# A nanobody against a leucine-rich helix of an AraC family regulator

A lone glutamate sat among the leucines of a helix in the target, an AraC family transcriptional regulator from Sphingomonadaceae (possibly just one domain of it). That helix and the loops around it formed the site for a nanobody binder. All structures were computed, and the effect of each edit was inferred from the predicted interface rather than measured.

Target sequence: MLETARSALGDGAGRPRGPWLLLLSEVLLLAGKQVEFIHHAERPWSSATFSGSRHTIALAFEGVDAIVEGEALIAALPDHEFTVPGRIVADAAIAAVDHAAGPPARMTVEVELLLLDDC

Starting nanobody: EVQLVESGGGVVQPGGSLRLSCAASGFISDRDIMYWYRQAAGIERELIAAITSNGTAVYVDSVKGRFTISRDNSENTMYLQMNSLRAEDTGLYYCARKDDSGRYGRSGRNRGLSWGQGTLVTVSS

Predicted structure:
């Protein structure tokens, strides 16, 4: 394994443009066509053994049909197999769900992903 | 196995336009995601746009508003319309694909992407 190349990639592990877009694209596939992407945040993460980043993706589902799709995302996310070259998605969870009465009804979902550097 | 072949690269002046194509040989599932990456000299290959099988598109800020990703599932082809090209858009453009045929998985382990061989875009006077 080329540690020098991995170290260079590791220095870029928190770069928001590449890895987060891969994560977002897969979440949007699960969320369907009616989702609104609100924002993404990334924070460094480490433990005694691993390093990486924590990603929060905020989504909104407005109207009954969109909310049904959001419920499908919630059900599917924990078992979804992400593809992020050179990294591991170690955890994928729904961190928050908030409902607002209408009209129209609105559901806001916060997805949290733990992305480990592949070292 | 799906193979990906990019085309449409060339030399163009700043402010010009190009349309890249990525033809997939074989079947593209209705659950896949396709990507455009680019690689400038001395820089890591970077993801610039993604499109899901249901047509949802996302872009990095540097190309948003200038580039449009699209796909034609009946022709197994993805496109990248590049407008208002700049010198910094020069590079080798790759398409890539994840086929998630609906199998939800195991520990979330990365299985990798399929890649094309690239098409060169040069933006220069």
């Amino acid at each position: 394994m080329l540690e020098t190349a991995r170290s260079a990639l590791g220095d870029g592990a928190g770069r928001p443009r590449g890895p987060w877009l891969l994560l977002l694209s897969e979440v949007l596939l699960l969320a369907g066509k009616q989702v609104e992407f609100i924002h993404h945040a990334e924070r460094p993460w480490s433990s005694a053994t691993f390093s990486g980043s924590r990603h929060t993706i905020a989504l909104a589902f407005e109207g009954v049909d969109a909310i049904v799709e959001g419920e499908a995302l919630i059900a599917a996310l924990p078992d979804h197999e992400f593809t992020v070259p050179g990294r591991i998605v170690a955890d994928a969870a729904i961190a928050a769900v908030d409902h607002a009465a209408g009209p129209p009804a609105r559901m806001t979902v916060e997805v949290e992903l733990l992305l480990l550097d592949d070292c | 196995e799906v193979q990906l072949v990019e085309s449409g690269g060339g030399v163009v002046q700043p402010g010009g336009s190009l349309r890249l194509s990525c033809a997939a040989s074989g079947f593209i599932s209705d659950r896949d995601i396709m990507y455009w990456y680019r690689q400038a000299a001395g820089i890591e290959r970077e993801l610039i746009a993604a499109i899901t099988s249901n047509g949802t598109a996302v872009y990095v800020d540097s190309v948003k508003g200038r580039f449009t990703i699209s796909r034609d599932n009946s022709e197994n082809t993805m496109y990248l319309q590049m407008n208002s090209l700049r010198a910094e858009d020069t590079g080798l453009y790759y398409c890539a694909r994840k086929d998630d045929s609906g199998r939800y998985g195991r520990s979330g382990r990365n299985r990798g992407l399929s890649w094309g061989q690239g098409t060169l875009v040069t933006v220069s006077s």

Numbering runs sequentially along each chain, without an antibody scheme. Initially, binder I33, Y35, L47 and V58 lay along the helix, between target L21 and L29. The binder's CDR2 loop reached target L28 and K33, while CDR3 met the glutamate, E26, and the target loop from E81 to P85. Each candidate was built on the best design so far, called the current lead.

## CDR3 and the rim of the site

The first candidate combined Y to F at position 59 in CDR2 with G to A at position 112 in CDR3. Y59 had only grazed target L21, and G112 target T83. For this pair, the model expected binding to fall. It could not place the variant reliably, and such light contacts did not explain the loss.

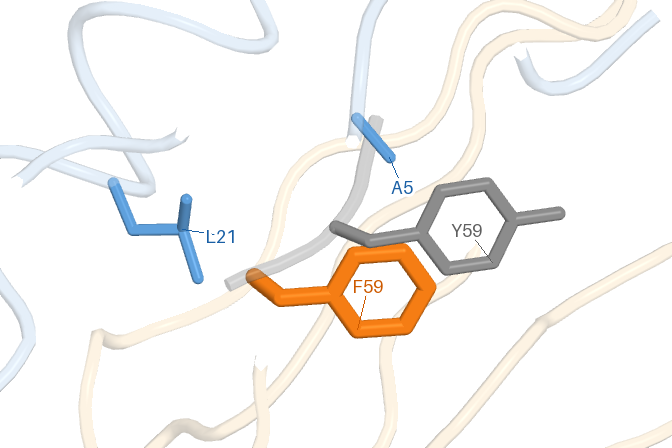
Y to F at position 59 near target A5 and L21, with the old side chain gray, the new one orange and target residues blue. These views use one predicted model apiece and draw its polar contacts as dashes; the text goes by what most predictions agree on, which may be fewer bonds.

Next came K to Y at position 98 and R to K at position 111, both in CDR3. K98 had rested against target E26 and T83, forming a salt bridge with E26 and a hydrogen bond to the E81 backbone. R111 had formed a salt bridge with target E81. In silico, affinity declined relative to the current lead, and no dependable pose emerged. Removing the positive charge beside E26 was a plausible cause, though the edit at 111 may have contributed.

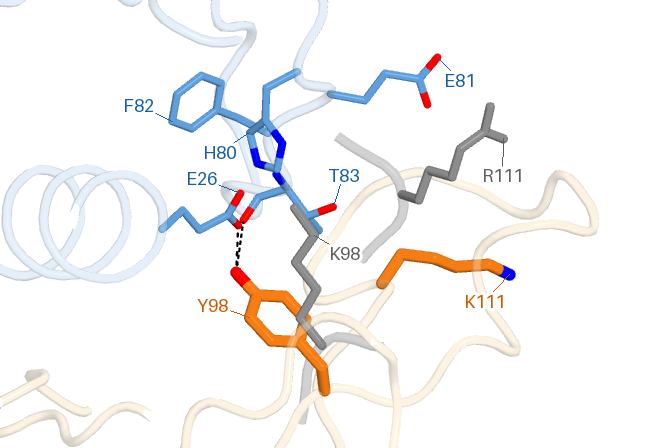
K to Y at position 98 and R to K at position 111, with target E26, E81 and T83.

K to P at position 98 altered that same partner of target E26 on its own. Predicted binding deteriorated, and the binder's placement was uncertain. Proline cannot form a salt bridge and also constrains the backbone, so either effect could have mattered.

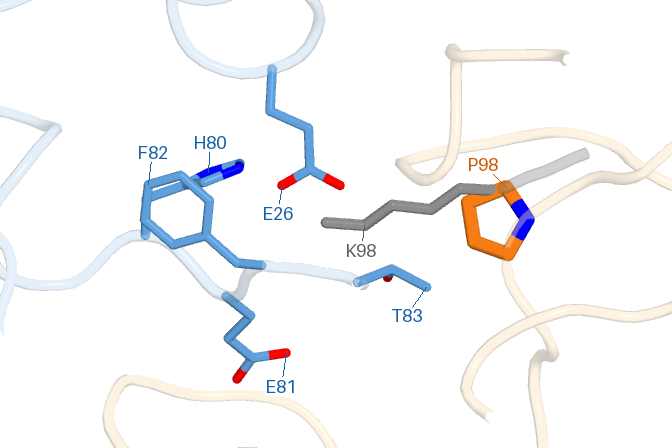
K to P at position 98, with target E26 and H80 through T83.

L to T at position 113 changed a CDR3 residue that had leaned on target T83 and P85. The model expected binding to drop, leaving the starting design as the current lead. There was no trustworthy pose, but the smaller, more polar threonine probably offered this loop less nonpolar surface.

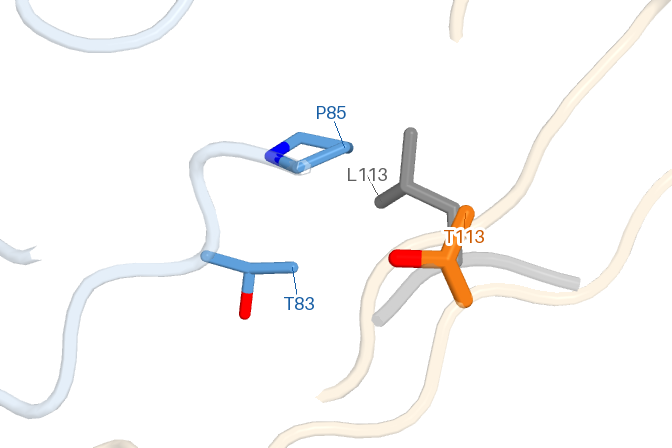
L to T at position 113 beside target T83 and P85, with the variant laid onto the earlier pose.

## CDR2 and the loops around the helix

N to G at position 54 removed a CDR2 side chain that had rested on target K33. Computed affinity improved, and this candidate became the current lead. G54 only brushed K33, and the binder shifted. Its R31 gained a hydrogen bond to the target L30 backbone, Y35 settled against S25, and T52 moved from L29 to L28, while binder I33 and K98 lost their packing against E26. Glycine's small size or flexibility may have allowed a better overall fit.

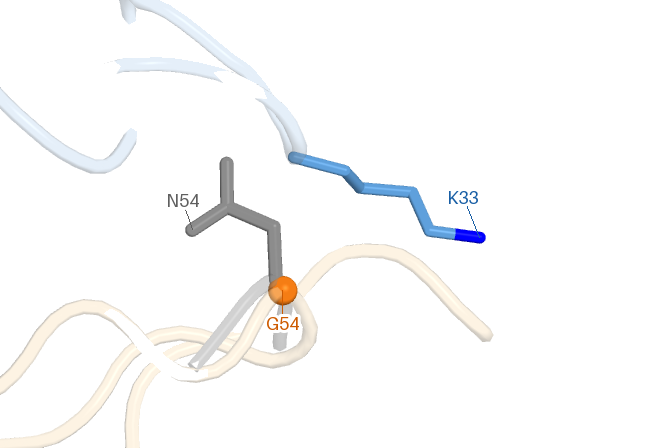
N to G at position 54 near target K33, with the old binder laid onto the new pose.

The following candidate paired T to R at position 56 with L to Y at position 113. In the current lead, T56 hydrogen-bonded to the target V35 backbone, and L113 no longer had a stable contact. Predicted binding improved, and both edits were carried forward. R56 lay against target L28, K33 and V35 and hydrogen-bonded to the K33 backbone, while Y113 met target T83. The pose moved again, restoring the contacts of binder I33 with E26, T52 with L29 and K98 with T83, but losing others, including the R31 bond. Greater reach could have helped at either edited position.

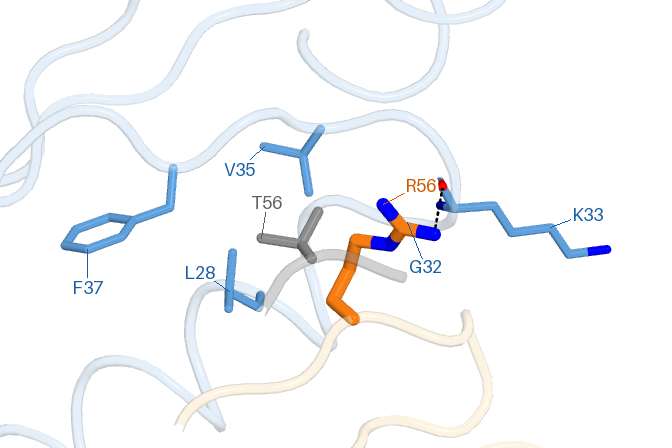
T to R at position 56, with target L28, K33 and V35.

## The helix face

K to R at position 98 kept the positive charge of a lysine that touched target T83 and formed a salt bridge with E26. For this edit, the model expected binding to fall sharply. No reliable pose was available to show why. Arginine's broader tip may have been hard to accommodate in this particular design.

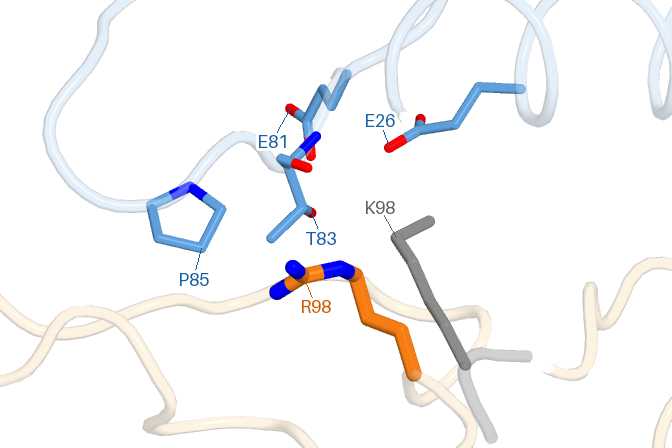
K to R at position 98 near target E26, E81 and T83, with the variant laid onto the earlier pose.

T to A at position 52 came with R to S at position 56. T52 had covered target L28 and L29, and R56 had spanned L28, K33 and V35. In silico, affinity declined steeply, and the binder could not be placed with confidence. Shortening both side chains probably stripped packing from the end of the helix, although their shares could not be separated.

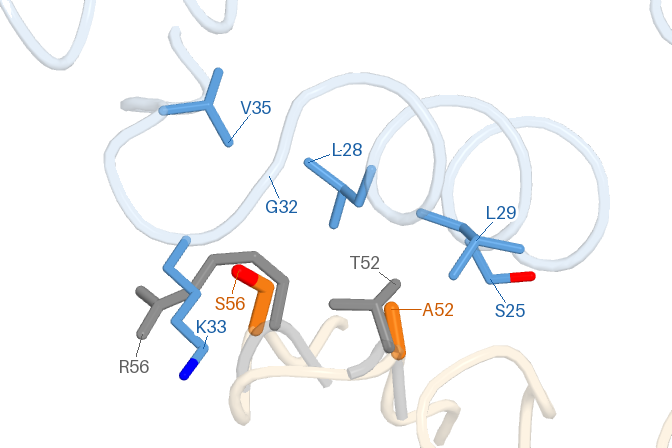
T to A at position 52 and R to S at position 56, with target L28, L29, K33 and V35.

T to P at position 52 changed only the threonine over target L28 and L29. Modelled binding deteriorated greatly, with no convincing pose. Proline may have distorted the base of CDR2 or lacked the shape that let threonine fit against the leucines.

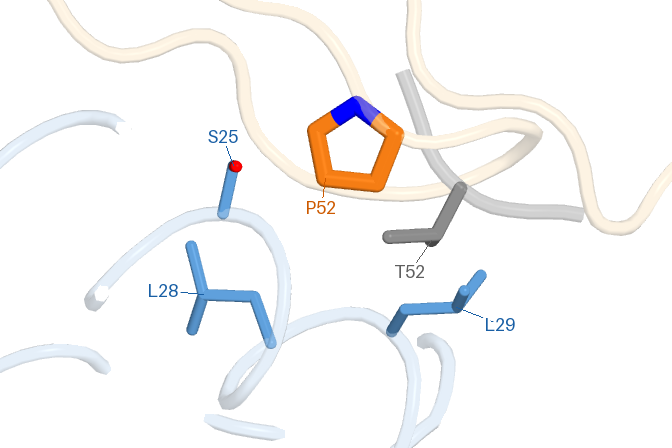
T to P at position 52, with target S25, L28 and L29.

Another candidate joined V to L at position 58, in CDR2, to K to R at position 98. V58 had touched target L21 and L24, and K98 had met E26 and T83. The model expected a large fall in binding. Yet in the shifted pose, L58 also reached target S25 and L28, and R98 kept the salt bridge while adding a hydrogen bond to the E81 backbone. These richer contacts did not explain the result.

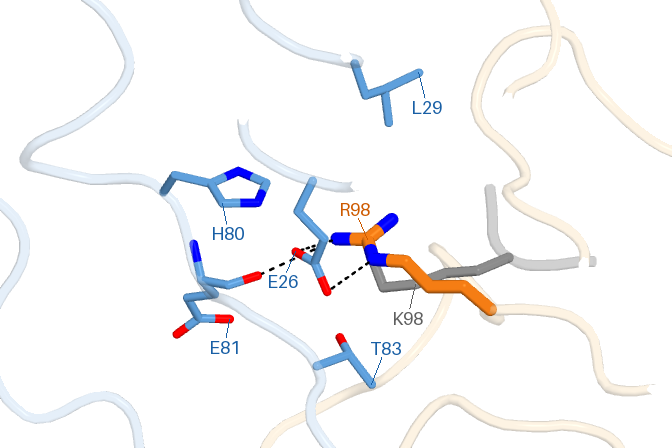
K to R at position 98, with target E26, L29, E81 and T83.

T to P at position 52 then appeared alongside Y to L at position 113. The threonine had contacted target L28 and L29, and the tyrosine T83. Computed affinity dropped far below that of the current lead, and the pose was unresolved. Proline alone had produced a large loss, so this said little about leucine.

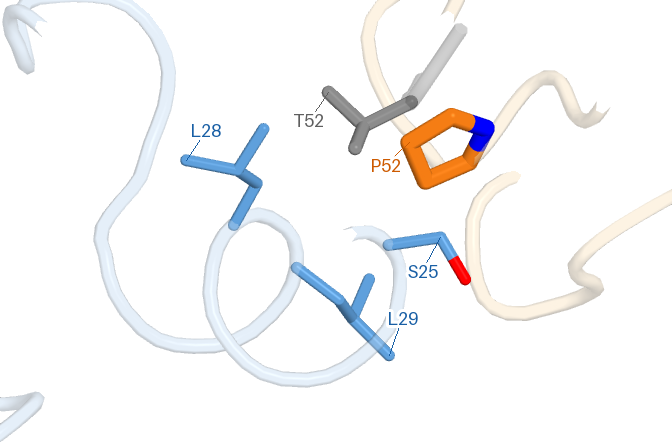
T to P at position 52, beside target S25, L28 and L29.

## Charged side chains and the interface edges

R to K at position 56 was combined with Y to R at position 104 in CDR3. R56 had lain across target L28, K33 and V35, whereas Y104 had no lasting contact. Predicted binding improved, and the current lead took on both edits. K56 kept arginine's contacts, added target Q34, and hydrogen-bonded to the backbones of both K33 and V35. Lysine's flexible chain and compact charged tip plausibly suited this loop's carbonyls. R104 found no steady partner, but an indirect contribution remained possible.

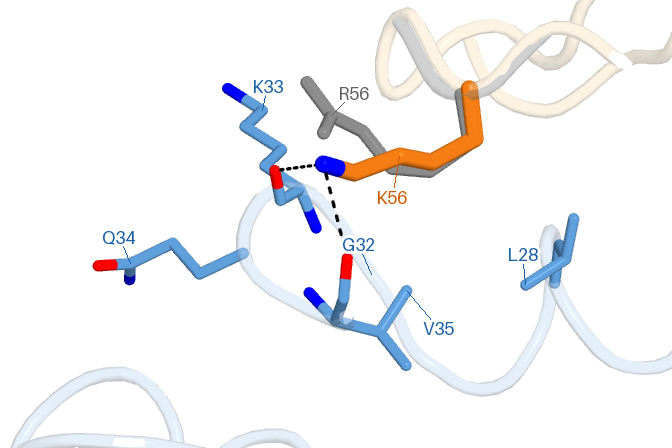
R to K at position 56, with target L28 and G32 through V35.

On this background, K to R at position 98 again replaced the lysine contacting target E26 and T83. The model expected binding to hold, and the current lead kept its lysine. R98 preserved the salt bridge, lost T83 and gained a hydrogen bond to the E81 backbone. Given the earlier steep loss, tolerance of arginine appeared to depend on the rest of the binder.

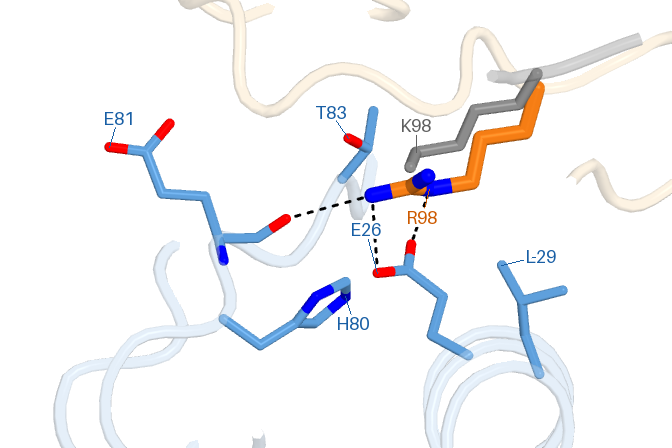
K to R at position 98, near target E26, H80, E81 and T83.

Within CDR3, D to S at position 100 accompanied Y to N at position 113. D100 had pressed against target L29, while Y113 had rested on T83 and hydrogen-bonded to its backbone. In silico, affinity declined. The pose shifted, with S100 only skimming L29 and N113 making no consistent contact. Both smaller side chains may have fallen short of their partners.

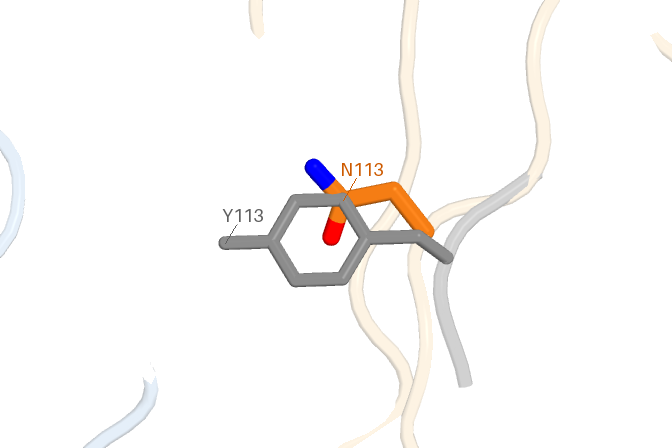
Y to N at position 113, with the old binder laid onto the new pose and no target residue close enough to draw.

G to D at position 54 was paired with D to T at position 100. G54 had lightly touched target G32 and K33, and D100 had sat against L29. Predicted binding deteriorated severely. T100 still met L29, and D54 now lay against K33. Binder K56 lost its hold on K33, bonding instead to the L28 and G32 backbones, and binder T52 lost L28. A side chain at 54 may have disrupted its neighbours, though neither edit was tested alone.

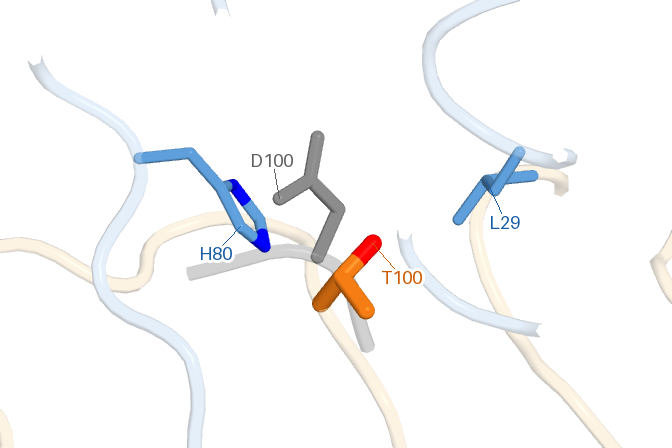
D to T at position 100, with target L29 and H80.

Y to M at position 59 came with R to K at position 106 in CDR3. The old residues had made only glancing contact with target L21 and E81, respectively. The model expected binding to stay about level, and neither edit was kept. M59 still grazed L21 and K106 had no stable partner, consistent with peripheral roles, although binder Y113 lost its packing against T83.

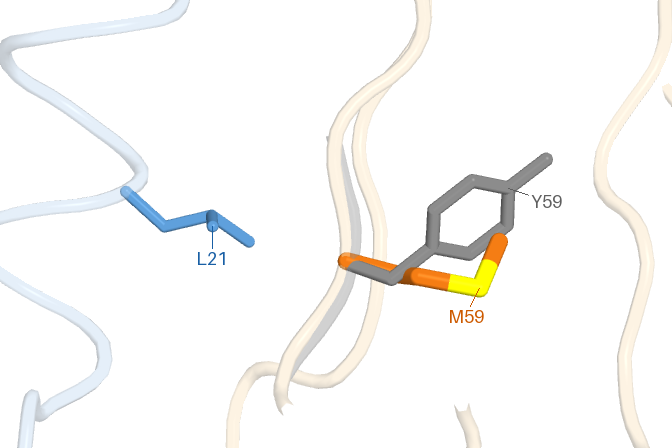
Y to M at position 59, beside target L21.

## The whole interface

The best design overall came from the candidate that introduced K56 and R104, and it also carried G54 and Y113. Its predicted binding was far better than that of the start, with moderate confidence in the modelled interface.

Final nanobody: EVQLVESGGGVVQPGGSLRLSCAASGFISDRDIMYWYRQAAGIERELIAAITSGGKAVYVDSVKGRFTISRDNSENTMYLQMNSLRAEDTGLYYCARKDDSGRRGRSGRNRGYSWGQGTLVTVSS

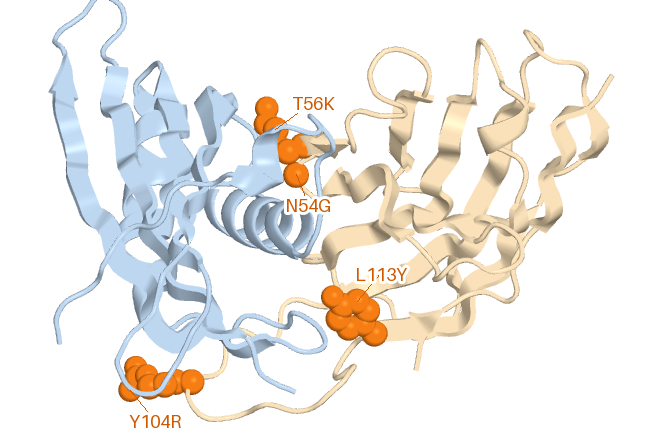
The final complex, with the target pale blue, the binder pale orange and side chains that differ from the start shown as orange spheres.

The predictions favored a binder that covered the helix's leucines and reached the loops on either side. Binder I33, Y35, L47 and V60, which were never edited, supplied largely nonpolar cover together with the compact T52 and V58. At 56, the favored designs had a long, positive side chain that could cross target L28 and bond to the backbone around K33 and V35, with glycine nearby at 54. Lysine at 98 was the most dependable partner for target E26. A bulky residue at 113, ultimately tyrosine, met target T83, and binder D100 rested on L29.

The predictions argued against proline at 52 or 98, losing the positive charge at 98, and small polar residues at 113. Arginine at 98 was at best neutral. On the weaker evidence of paired edits, they also disfavored shortening 52 and 56 together, or placing aspartate at 54.